The target was the sulfur carrier protein ThiS from Actinomycetes: MSRMQLVVNAVTADVDDAATIADVVRDLAGIAEPRGVAVALNGAVVPKASWAETRPADGDTIDVLTAVQGG

The starting binder was an antibody Fv with a heavy chain (HC) and a light chain (LC): VH: QVQLVQSGAEVKKPGSSVKVSCKASGYTFSLFPISWVRQAPGQGLEYLGIISPLLDRANYNEKFKGRVTITADKSTSTAYMELSSLRSEDTAVYYCARLGSLRVPGYYRVAVWGQGTMVTVSS VL: DVVMTQSPLSLPVTLGQPASISCRSSQSLLRSSGKNSLYWFQQRPGQSPRRLIYEISNRDSGVPDRFSGSGSGTDFTLKISRVEAEDVGVYYCMQDLKAHETFGQGTKLEIK

The two are predicted to dock like this:
Amino acid sequence: MSRMQLVVNAVTADVDDAATIADVVRDLAGIAEPRGVAVALNGAVVPKASWAETRPADGDTIDVLTAVQGG
Amino acid sequence: QVQLVQSGAEVKKPGSSVKVSCKASGYTFSLFPISWVRQAPGQGLEYLGIISPLLDRANYNEKFKGRVTITADKSTSTAYMELSSLRSEDTAVYYCARLGSLRVPGYYRVAVWGQGTMVTVSS
Amino acid sequence: DVVMTQSPLSLPVTLGQPASISCRSSQSLLRSSGKNSLYWFQQRPGQSPRRLIYEISNRDSGVPDRFSGSGSGTDFTLKISRVEAEDVGVYYCMQDLKAHETFGQGTKLEIK
Repeated sequence: MSRMQLVVNAVTADVDDAATIADVVRDLAGIAEPRGVAVALNGAVVPKASWAETRPADGDTIDVLTAVQGG
Repeated sequence: QVQLVQSGAEVKKPGSSVKVSCKASGYTFSLFPISWVRQAPGQGLEYLGIISPLLDRANYNEKFKGRVTITADKSTSTAYMELSSLRSEDTAVYYCARLGSLRVPGYYRVAVWGQGTMVTVSS
Repeated sequence: DVVMTQSPLSLPVTLGQPASISCRSSQSLLRSSGKNSLYWFQQRPGQSPRRLIYEISNRDSGVPDRFSGSGSGTDFTLKISRVEAEDVGVYYCMQDLKAHETFGQGTKLEIK
């Protein structure tokens, strides 16, 4: 099994090397129905329409946030 | 308004454990990682570990060789750091903090440190 | 681990004069986005640290504009254009490139 290591919200996670941003949101962040969720890959926003087609590389940094946050 | 409030000072014997709490308010707790950092008297800042409450996952500084456990309770918006097998050199002020920003544009708004918890390890 | 090295470790300054603190990382802090994972913190005597600068040069809210950050890659600088009495304290650089934050040793700024 080929695995890669990502940094997601500042912590490491090992995932399938074919994982997409959509997989990270669903499987690591536990968000099945993402509404108001923003994602950045290496500091660049990834539009929701692109999540299923965007595959991070080993060592990439992903930030998952709710877009309607105070503070 | 964003605050991290830590539990009070502790005096411990060598070989025991300490668990420091860090209660967050003024923001959505699950969304932002919390780091734990200590400062021995007269010394610099030393990273212990970090937790993402959203992912319910923590990473640790390997220097502590599994003596540190970091957890989060989303229902109470509280993070915890437990350090076991205490030694005299673990005497320090322990901080929780939102240090690094999540890297989504517009989400770098607040970095905040707790007030610190003095842990004294003495025989 | 990424090692962060500050200089000087002690910085006596005359009030109203500039101060400059250097931070060097053992590897590049540049992410593929073009951003650098470099931050500056201030710790006043008896207080918790506070963040001054994020991602090299962005000041946090409430930080006076006499504080500025610069640099790239492995070499970074914090400057104070005119030191004031409330600037006394210890300044730390920090990196968070991977899931392991590291700090410089600290630079103690004091008024001579």

Binder residues are marked HC or LC, and numbering is sequential along each chain. All structures and binding outcomes were computational predictions, not experimental measurements.

The site had two main patches. HC CDR1 and CDR2 and LC CDR3 converged around target Ala10, Val11 and Thr12, while HC CDR3 lay against the target strand bearing Asp63 and Leu65. HC Leu54 also reached target Ala29 and Val64, and LC Ser33 met target Asn42.

## Mutant 1: HC P33L and L102K

HC Pro33 rested on target Ala10, and HC Leu102 on target Asp63 and Leu65. Predicted binding after HC P33L and L102K was far worse than that of the starting design. No reliable pose emerged. Leucine may have crowded target Ala10, or lysine's charge may have suited target Leu65 poorly, but the effects could not be separated.

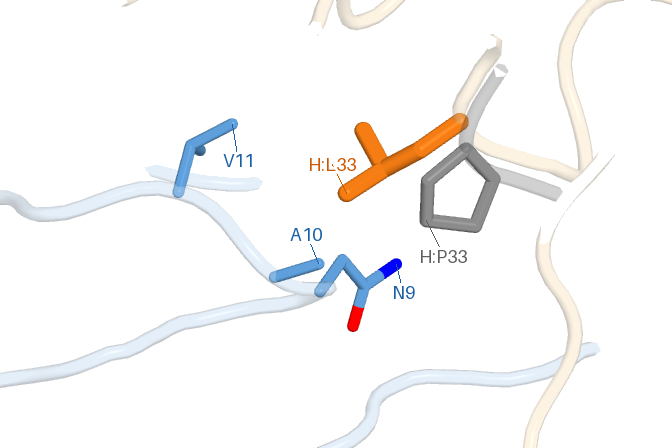
HC P33L laid onto the earlier pose, with the old side chain gray, the new one orange, and target Asn9, Ala10 and Val11 blue. Only one of the repeated predictions is pictured each time, with dashes for its possible hydrogen bonds; only those that persist from model to model count as bonds in the text.

## Mutant 2: HC L55F

HC Leu55 sat against target Val8 and Val11. For the HC L55F mutant, modelled binding deteriorated. The complex could not be placed with confidence, though a rigid aromatic ring plausibly fitted this spot less well than leucine.

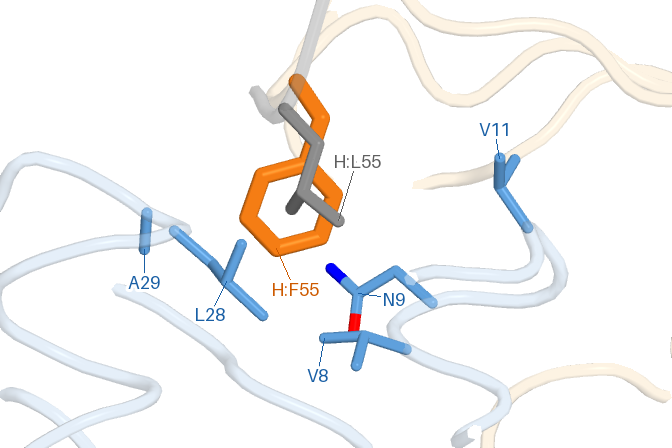
HC L55F with target Val8, Asn9, Val11, Leu28 and Ala29.

## Mutant 3: HC G100S and R103L

HC Gly100 had no stable target contact, and HC Arg103 hydrogen-bonded through its backbone to target Asp63. Carrying HC G100S and R103L, the binder was predicted to bind better than the start, and it became the best design so far.

In a shifted pose, HC Leu103 kept the backbone bond and lay against target Asn42, Gly43 and Thr61. HC Ser100 grazed target Ala10, and HC Leu55 reached target Leu28. The added packing may have helped, although neither substitution was tested alone.

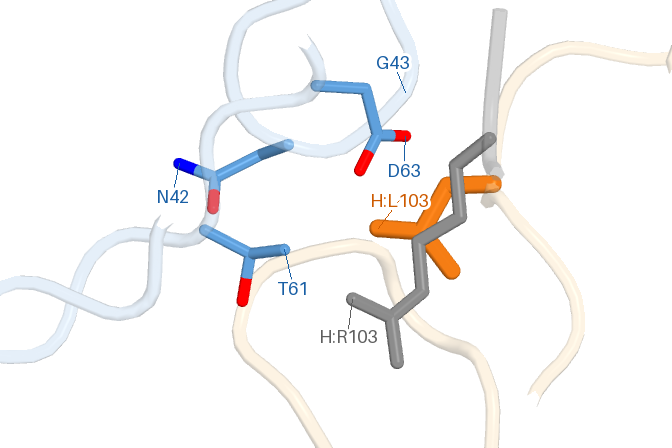
HC R103L with target Asn42, Gly43, Thr61 and Asp63.

## Mutant 4: HC I51V and LC S33F

HC Ile51 only brushed target Val11, while LC Ser33 leaned on target Asn42. Computed binding after HC I51V and LC S33F was worse than that of the best design so far. HC Val51 kept the faint contact, but the pose shifted, LC Phe33 found no lasting partner, and LC Ala99 lost its packing on target Val11. A looser LC interface may explain the decline.

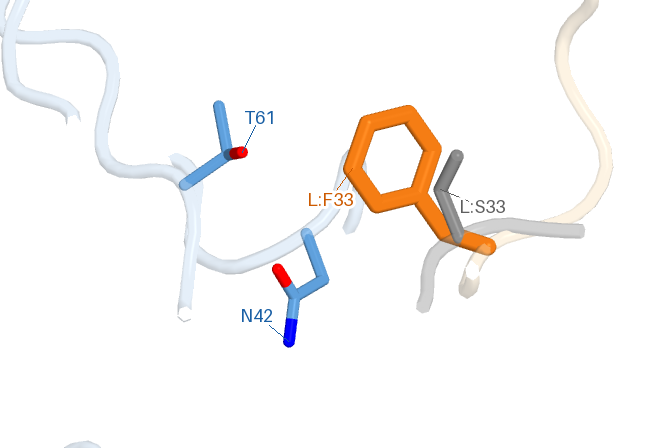
LC S33F with target Asn42 and Thr61.

## Mutant 5: HC L31S and F32L

HC Leu31 covered target Leu65, whereas HC Phe32 made no consistent target contact. With HC L31S and F32L, predicted binding weakened. The binder took a different pose, with HC Ser31 skimming target Leu28 and HC Leu32 unengaged. Serine probably gave up useful hydrophobic contact, and the lost ring may have supported the loop.

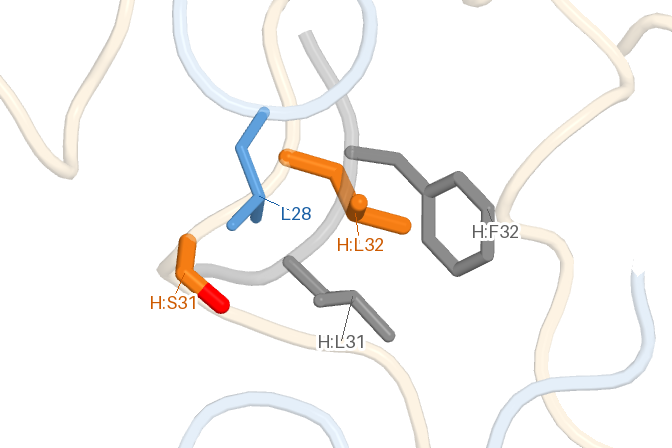
HC L31S and F32L with target Leu28, the old binder laid onto the new pose.

## Mutant 6: HC L54R and Y107L

HC Leu54 and Tyr107 contacted target Val64 and Leu65, respectively. Carrying HC L54R and Y107L, the binder was expected to bind far worse than the best design so far. No trustworthy pose was obtained. Placing a charge against a hydrophobic surface and removing an aromatic ring were both possible causes.

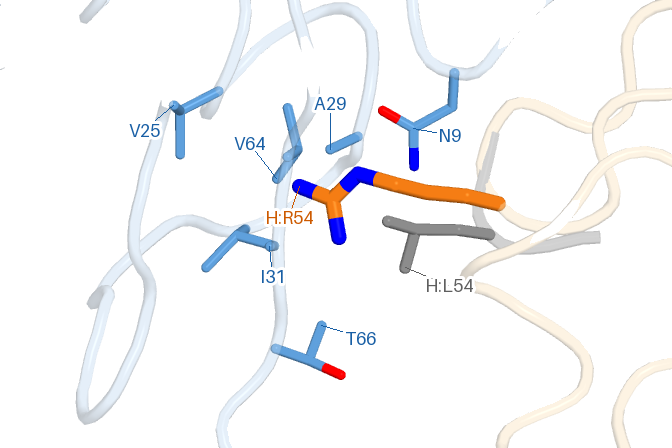
HC L54R laid onto the earlier pose, with target residues including Ala29, Val64 and Thr66.

## Mutant 7: HC V104L

HC Val104 packed against target Ala40 and Leu65. Predicted binding after HC V104L was on par with that of the best design so far. Leucine met the same partners, so its extra carbon apparently added little. Valine was retained.

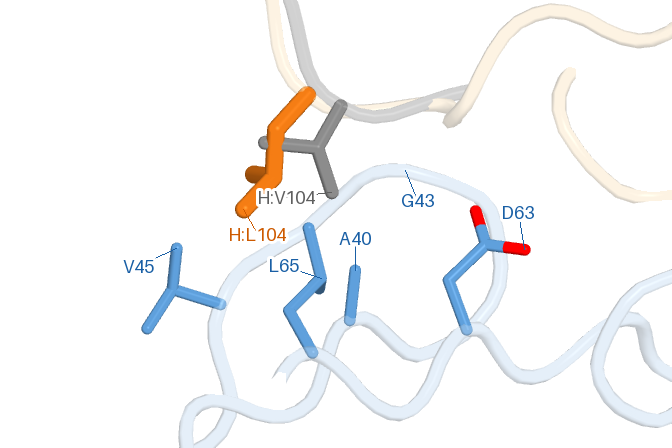
HC V104L with target Ala40, Gly43, Val45, Asp63 and Leu65.

## Mutant 8: HC S100Y and LC A99G

HC Ser100 scarcely reached target Ala10, and LC Ala99 rested on target Val11. For the mutant with HC S100Y and LC A99G, modelled binding improved, and both substitutions were carried forward.

HC Tyr100 spread across target Asn9, Ala10 and Asp63 and hydrogen-bonded to that aspartate. LC Gly99 lightly touched target Val7, Ala10 and Thr12. LC Lys98 gained a backbone hydrogen bond to target Thr12, while HC Asn59 lost a bond to that threonine and HC Ser52 eased off target Val11. Tyrosine may have filled unused space, and glycine may have let its loop settle differently.

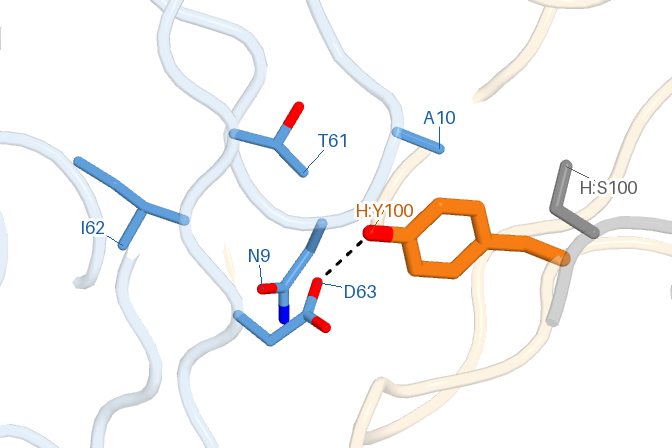
HC S100Y with target Asn9, Ala10, Thr61, Ile62 and Asp63.

## Mutant 9: HC T28W

HC Thr28 made glancing contact with target Val68, Gly70 and Gly71. Carrying HC T28W, the binder was predicted to bind like the best design so far. Tryptophan lay against target Thr66, Ala67 and Gln69, but packing near a possibly mobile chain end may have been worth little. It was not kept.

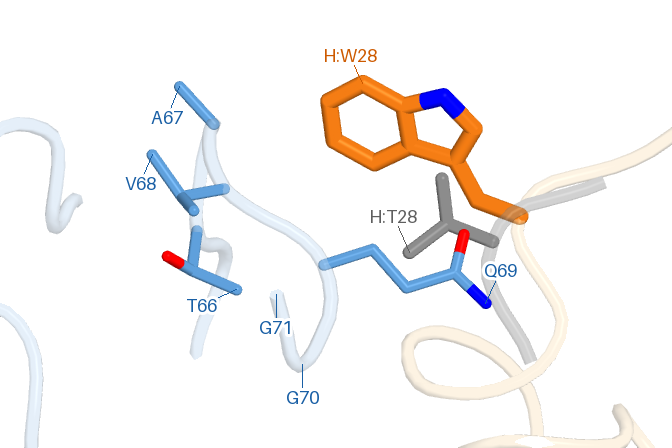
HC T28W with target Thr66 through Gly71.

## Mutant 10: HC L55F and Y100G

HC Leu55 now contacted target Val8, Asn9 and Ala29, and HC Tyr100 covered target Asn9, Ala10 and Asp63. Computed binding after HC L55F and Y100G was far worse than that of the best design so far.

The pose shifted, putting HC Phe55 against target Leu28, Ala29, Val37, Val64 and Thr66. HC Gly100 held no stable contact, and HC Leu102 and Leu103 lost their packing on target Leu65 and Gly43, respectively. Adding bulk in one loop while removing it from another probably unseated HC CDR3.

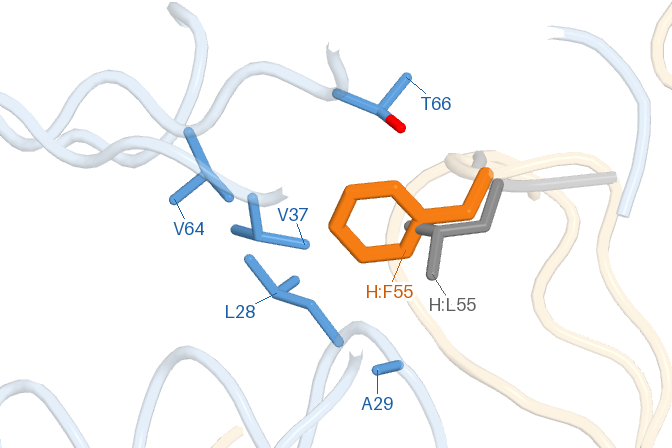
HC L55F with target Leu28, Ala29, Val37, Val64 and Thr66, the old binder laid onto the new pose.

## Mutant 11: HC R57S and Y100I

HC Arg57 lay along target Val11, and HC Tyr100 spanned target Asn9, Ala10 and Asp63. With HC R57S and Y100I, predicted binding deteriorated. In a different pose, HC Ser57 had no steady partner and HC Ile100 just reached target Asp27. Serine may have been too short to replace arginine's packing, though the pairing left the cause uncertain.

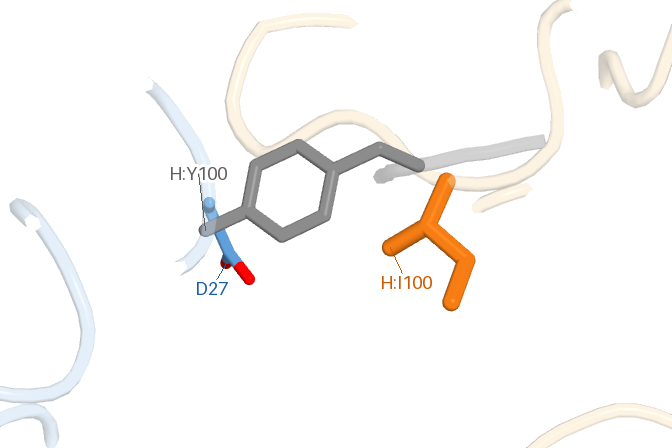
HC Y100I with target Asp27, the old binder laid onto the new pose.

## Mutant 12: HC L55F

HC L55F was tried alone again, now alongside HC Tyr100, replacing the leucine that met target Val8, Asn9 and Ala29. This binder was predicted to bind far worse than the best design so far. Phenylalanine kept those partners and added target Leu28, and HC Ser52 regained target Val11. The contacts did not explain the loss, but a strained fit of the ring would agree with every mutant that carried it.

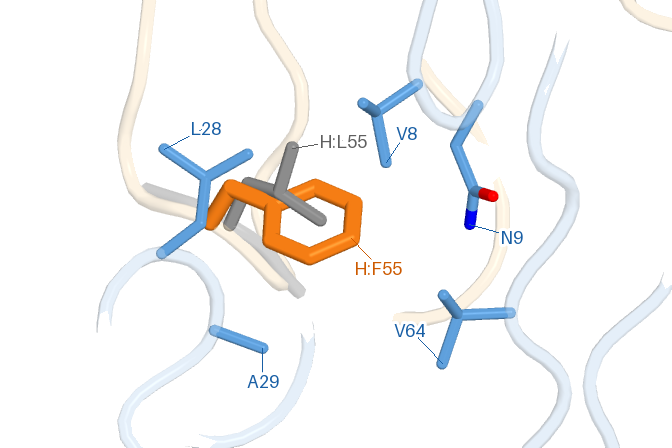
HC L55F with target Val8, Asn9, Leu28, Ala29 and Val64.

## Mutant 13: HC Y100I and LC S33G

HC Tyr100 covered target Asn9 and Ala10 and hydrogen-bonded to target Asp63, while LC Ser33 contacted target Asn42. Modelled binding after HC Y100I and LC S33G matched that of the best design so far, which stayed in place.

HC Ile100 packed only against target Ala10, and LC Gly33 grazed target Asn42. However, HC Ser52 and Leu54 gained packing on target Val11 and Ala29, respectively, and HC Asn59 recovered its bond to target Thr12. These gains may have compensated, suggesting that tyrosine's hydrogen bond was dispensable.

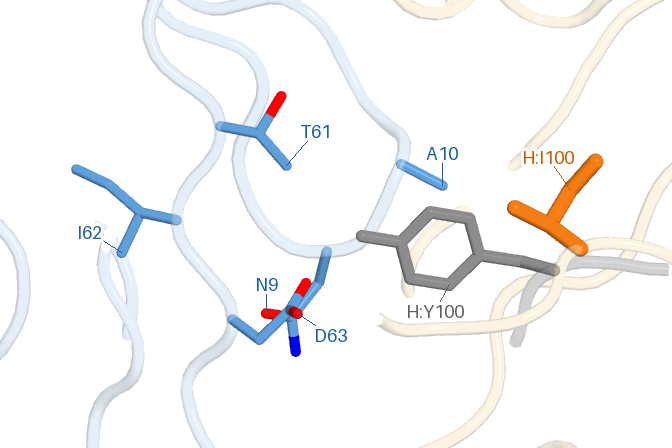
HC Y100I with target Asn9, Ala10, Thr61, Ile62 and Asp63.

## Mutant 14: HC N59L and LC K98V

HC Asn59 touched target Val11 and Thr12 and bonded to the threonine's backbone, while the LC Lys98 backbone bonded to the same residue. For the mutant with HC N59L and LC K98V, predicted binding was essentially unchanged. Yet the pose differed, with HC Leu59 brushing target Ala29 and LC Val98 brushing target Ile31 and Glu33. These sparse contacts did not account for the result, and neither substitution was kept.

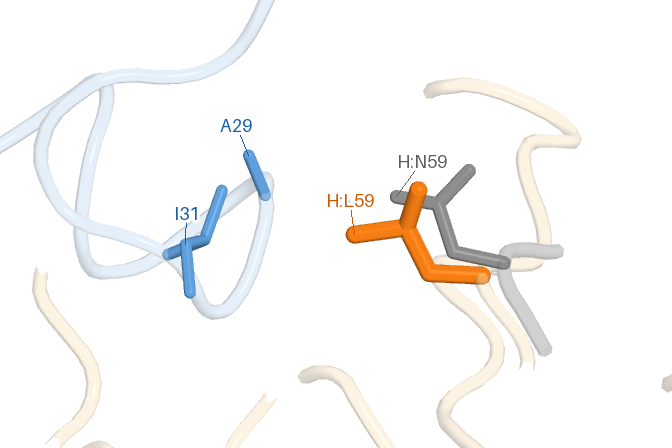
HC N59L with target Ala29 and Ile31, the old binder laid onto the new pose.

## Mutant 15: HC L103F

HC Leu103 rested on target Asn42 and Gly43, its backbone bonded to target Asp63. Carrying HC L103F, the binder was predicted to bind better and became the best design so far. Phenylalanine kept the bond and the packing on target Gly43 without gaining a partner. Because glycine leaves its backbone exposed, a flat ring may have covered that surface more closely.

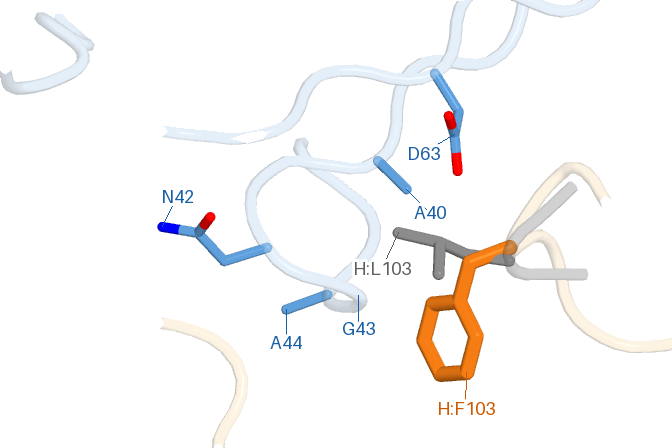
HC L103F with target Ala40, Asn42, Gly43, Ala44 and Asp63.

## Mutant 16: HC S52Y and L102I

HC Ser52 lightly touched target Asn9 and Val11, and HC Leu102 sat on target Asp63 and Leu65. Computed binding after HC S52Y and L102I was far worse than that of the best design so far. In a different pose, HC Tyr52 met target Asp27 through Gly30, and HC Ile102 met target Asp27. Tyrosine may have lacked room in the earlier pose, or isoleucine's branching may have disturbed HC CDR3.

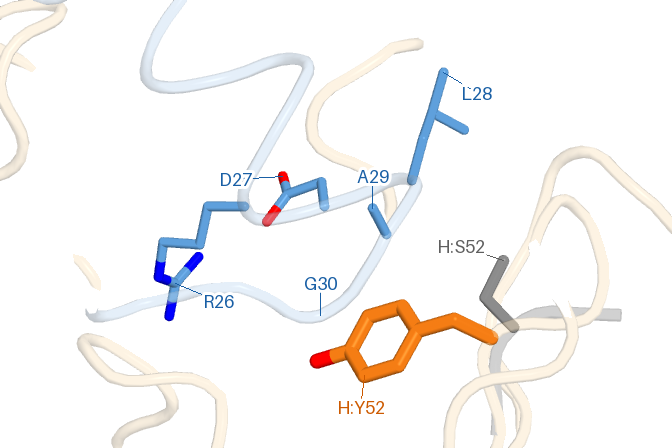
HC S52Y with target Arg26 through Gly30, the old binder laid onto the new pose.

## Mutant 17: LC I56A

LC Ile56 had no persistent target contact. For the LC I56A mutant, modelled binding stayed about the same, and isoleucine was retained. Alanine was equally unengaged. Elsewhere, HC Ile50, Ser52 and Asn59 gained contacts with target Ala10, Val11 and Thr12, respectively, while LC Ser33 and Lys98 lost theirs with target Asn42 and Thr12. These changes may have cancelled out.

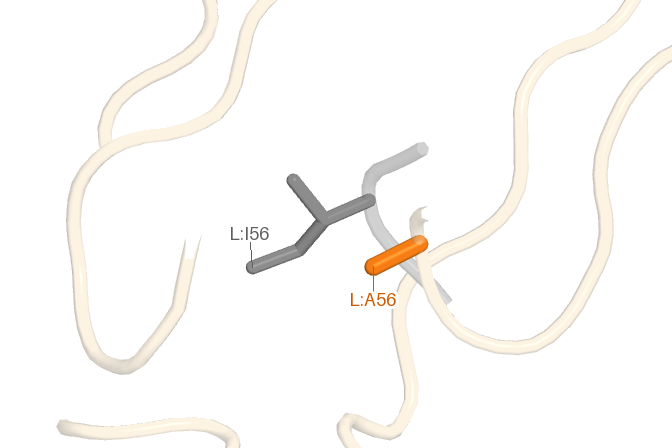
LC I56A, with no target residue near enough to draw.

## Mutant 18: HC P33E and S101T

HC Pro33 lay against target Ala10, and HC Ser101 skimmed target Asp63. Carrying HC P33E and S101T, the binder was expected to bind far worse than the best design so far. No dependable pose was found. Both replacements of HC Pro33 fared badly, suggesting a need for its compact nonpolar ring, although each came with another substitution.

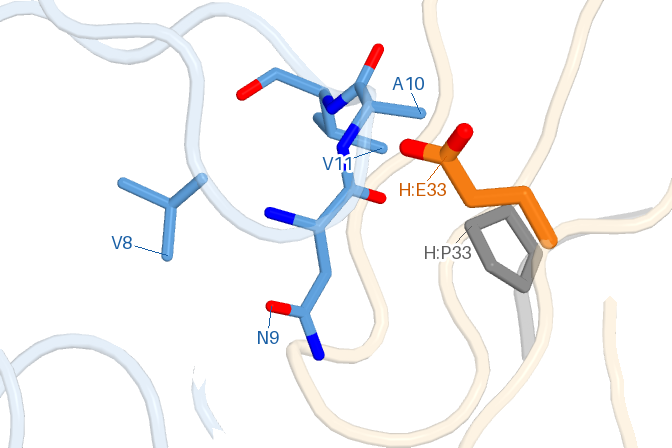
HC P33E laid onto the earlier pose, with target Val8 through Val11.

## The best design and its interface

The best design overall was mutant 15, which differed from the start by HC G100Y, HC R103F and LC A99G: VH: QVQLVQSGAEVKKPGSSVKVSCKASGYTFSLFPISWVRQAPGQGLEYLGIISPLLDRANYNEKFKGRVTITADKSTSTAYMELSSLRSEDTAVYYCARLYSLFVPGYYRVAVWGQGTMVTVSS VL: DVVMTQSPLSLPVTLGQPASISCRSSQSLLRSSGKNSLYWFQQRPGQSPRRLIYEISNRDSGVPDRFSGSGSGTDFTLKISRVEAEDVGVYYCMQDLKGHETFGQGTKLEIK

It was predicted to bind far better than the start, and its interface was modelled with moderate confidence.

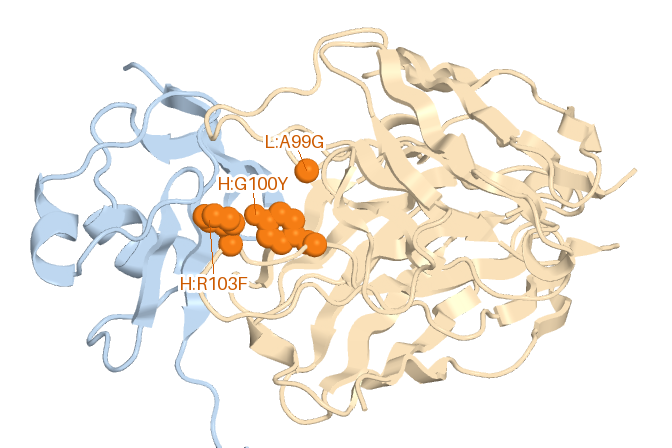
The final complex, with the target pale blue, the binder pale orange, and side chains that differ from the start as orange spheres.

The predictions favored a largely hydrophobic HC CDR3 over target Gly43, Asp63 and Leu65. The clearest single gain came from phenylalanine at HC 103, with its backbone bond to target Asp63 preserved. HC Leu102 packed alongside it, and valine or leucine served at HC 104. Tyrosine at HC 100, introduced with LC Gly99, bridged target Ala10 and Asp63, although isoleucine did as well in one pairing.

Around that core, the predictions favored keeping HC Leu55 against target Val8, Asn9 and Ala29. Paired substitutions gave more tentative support to nonpolar HC Leu31, Pro33 and Leu54, small HC Ser52 and long HC Arg57. The predictions argued against phenylalanine at HC 55 and, less certainly, against bulk at HC 52 or LC 33 and charge at HC 33, 54 or 102. Extra contact at HC 28 brought no predicted gain, so fit at the center of the site appeared to matter more than reach at its edge.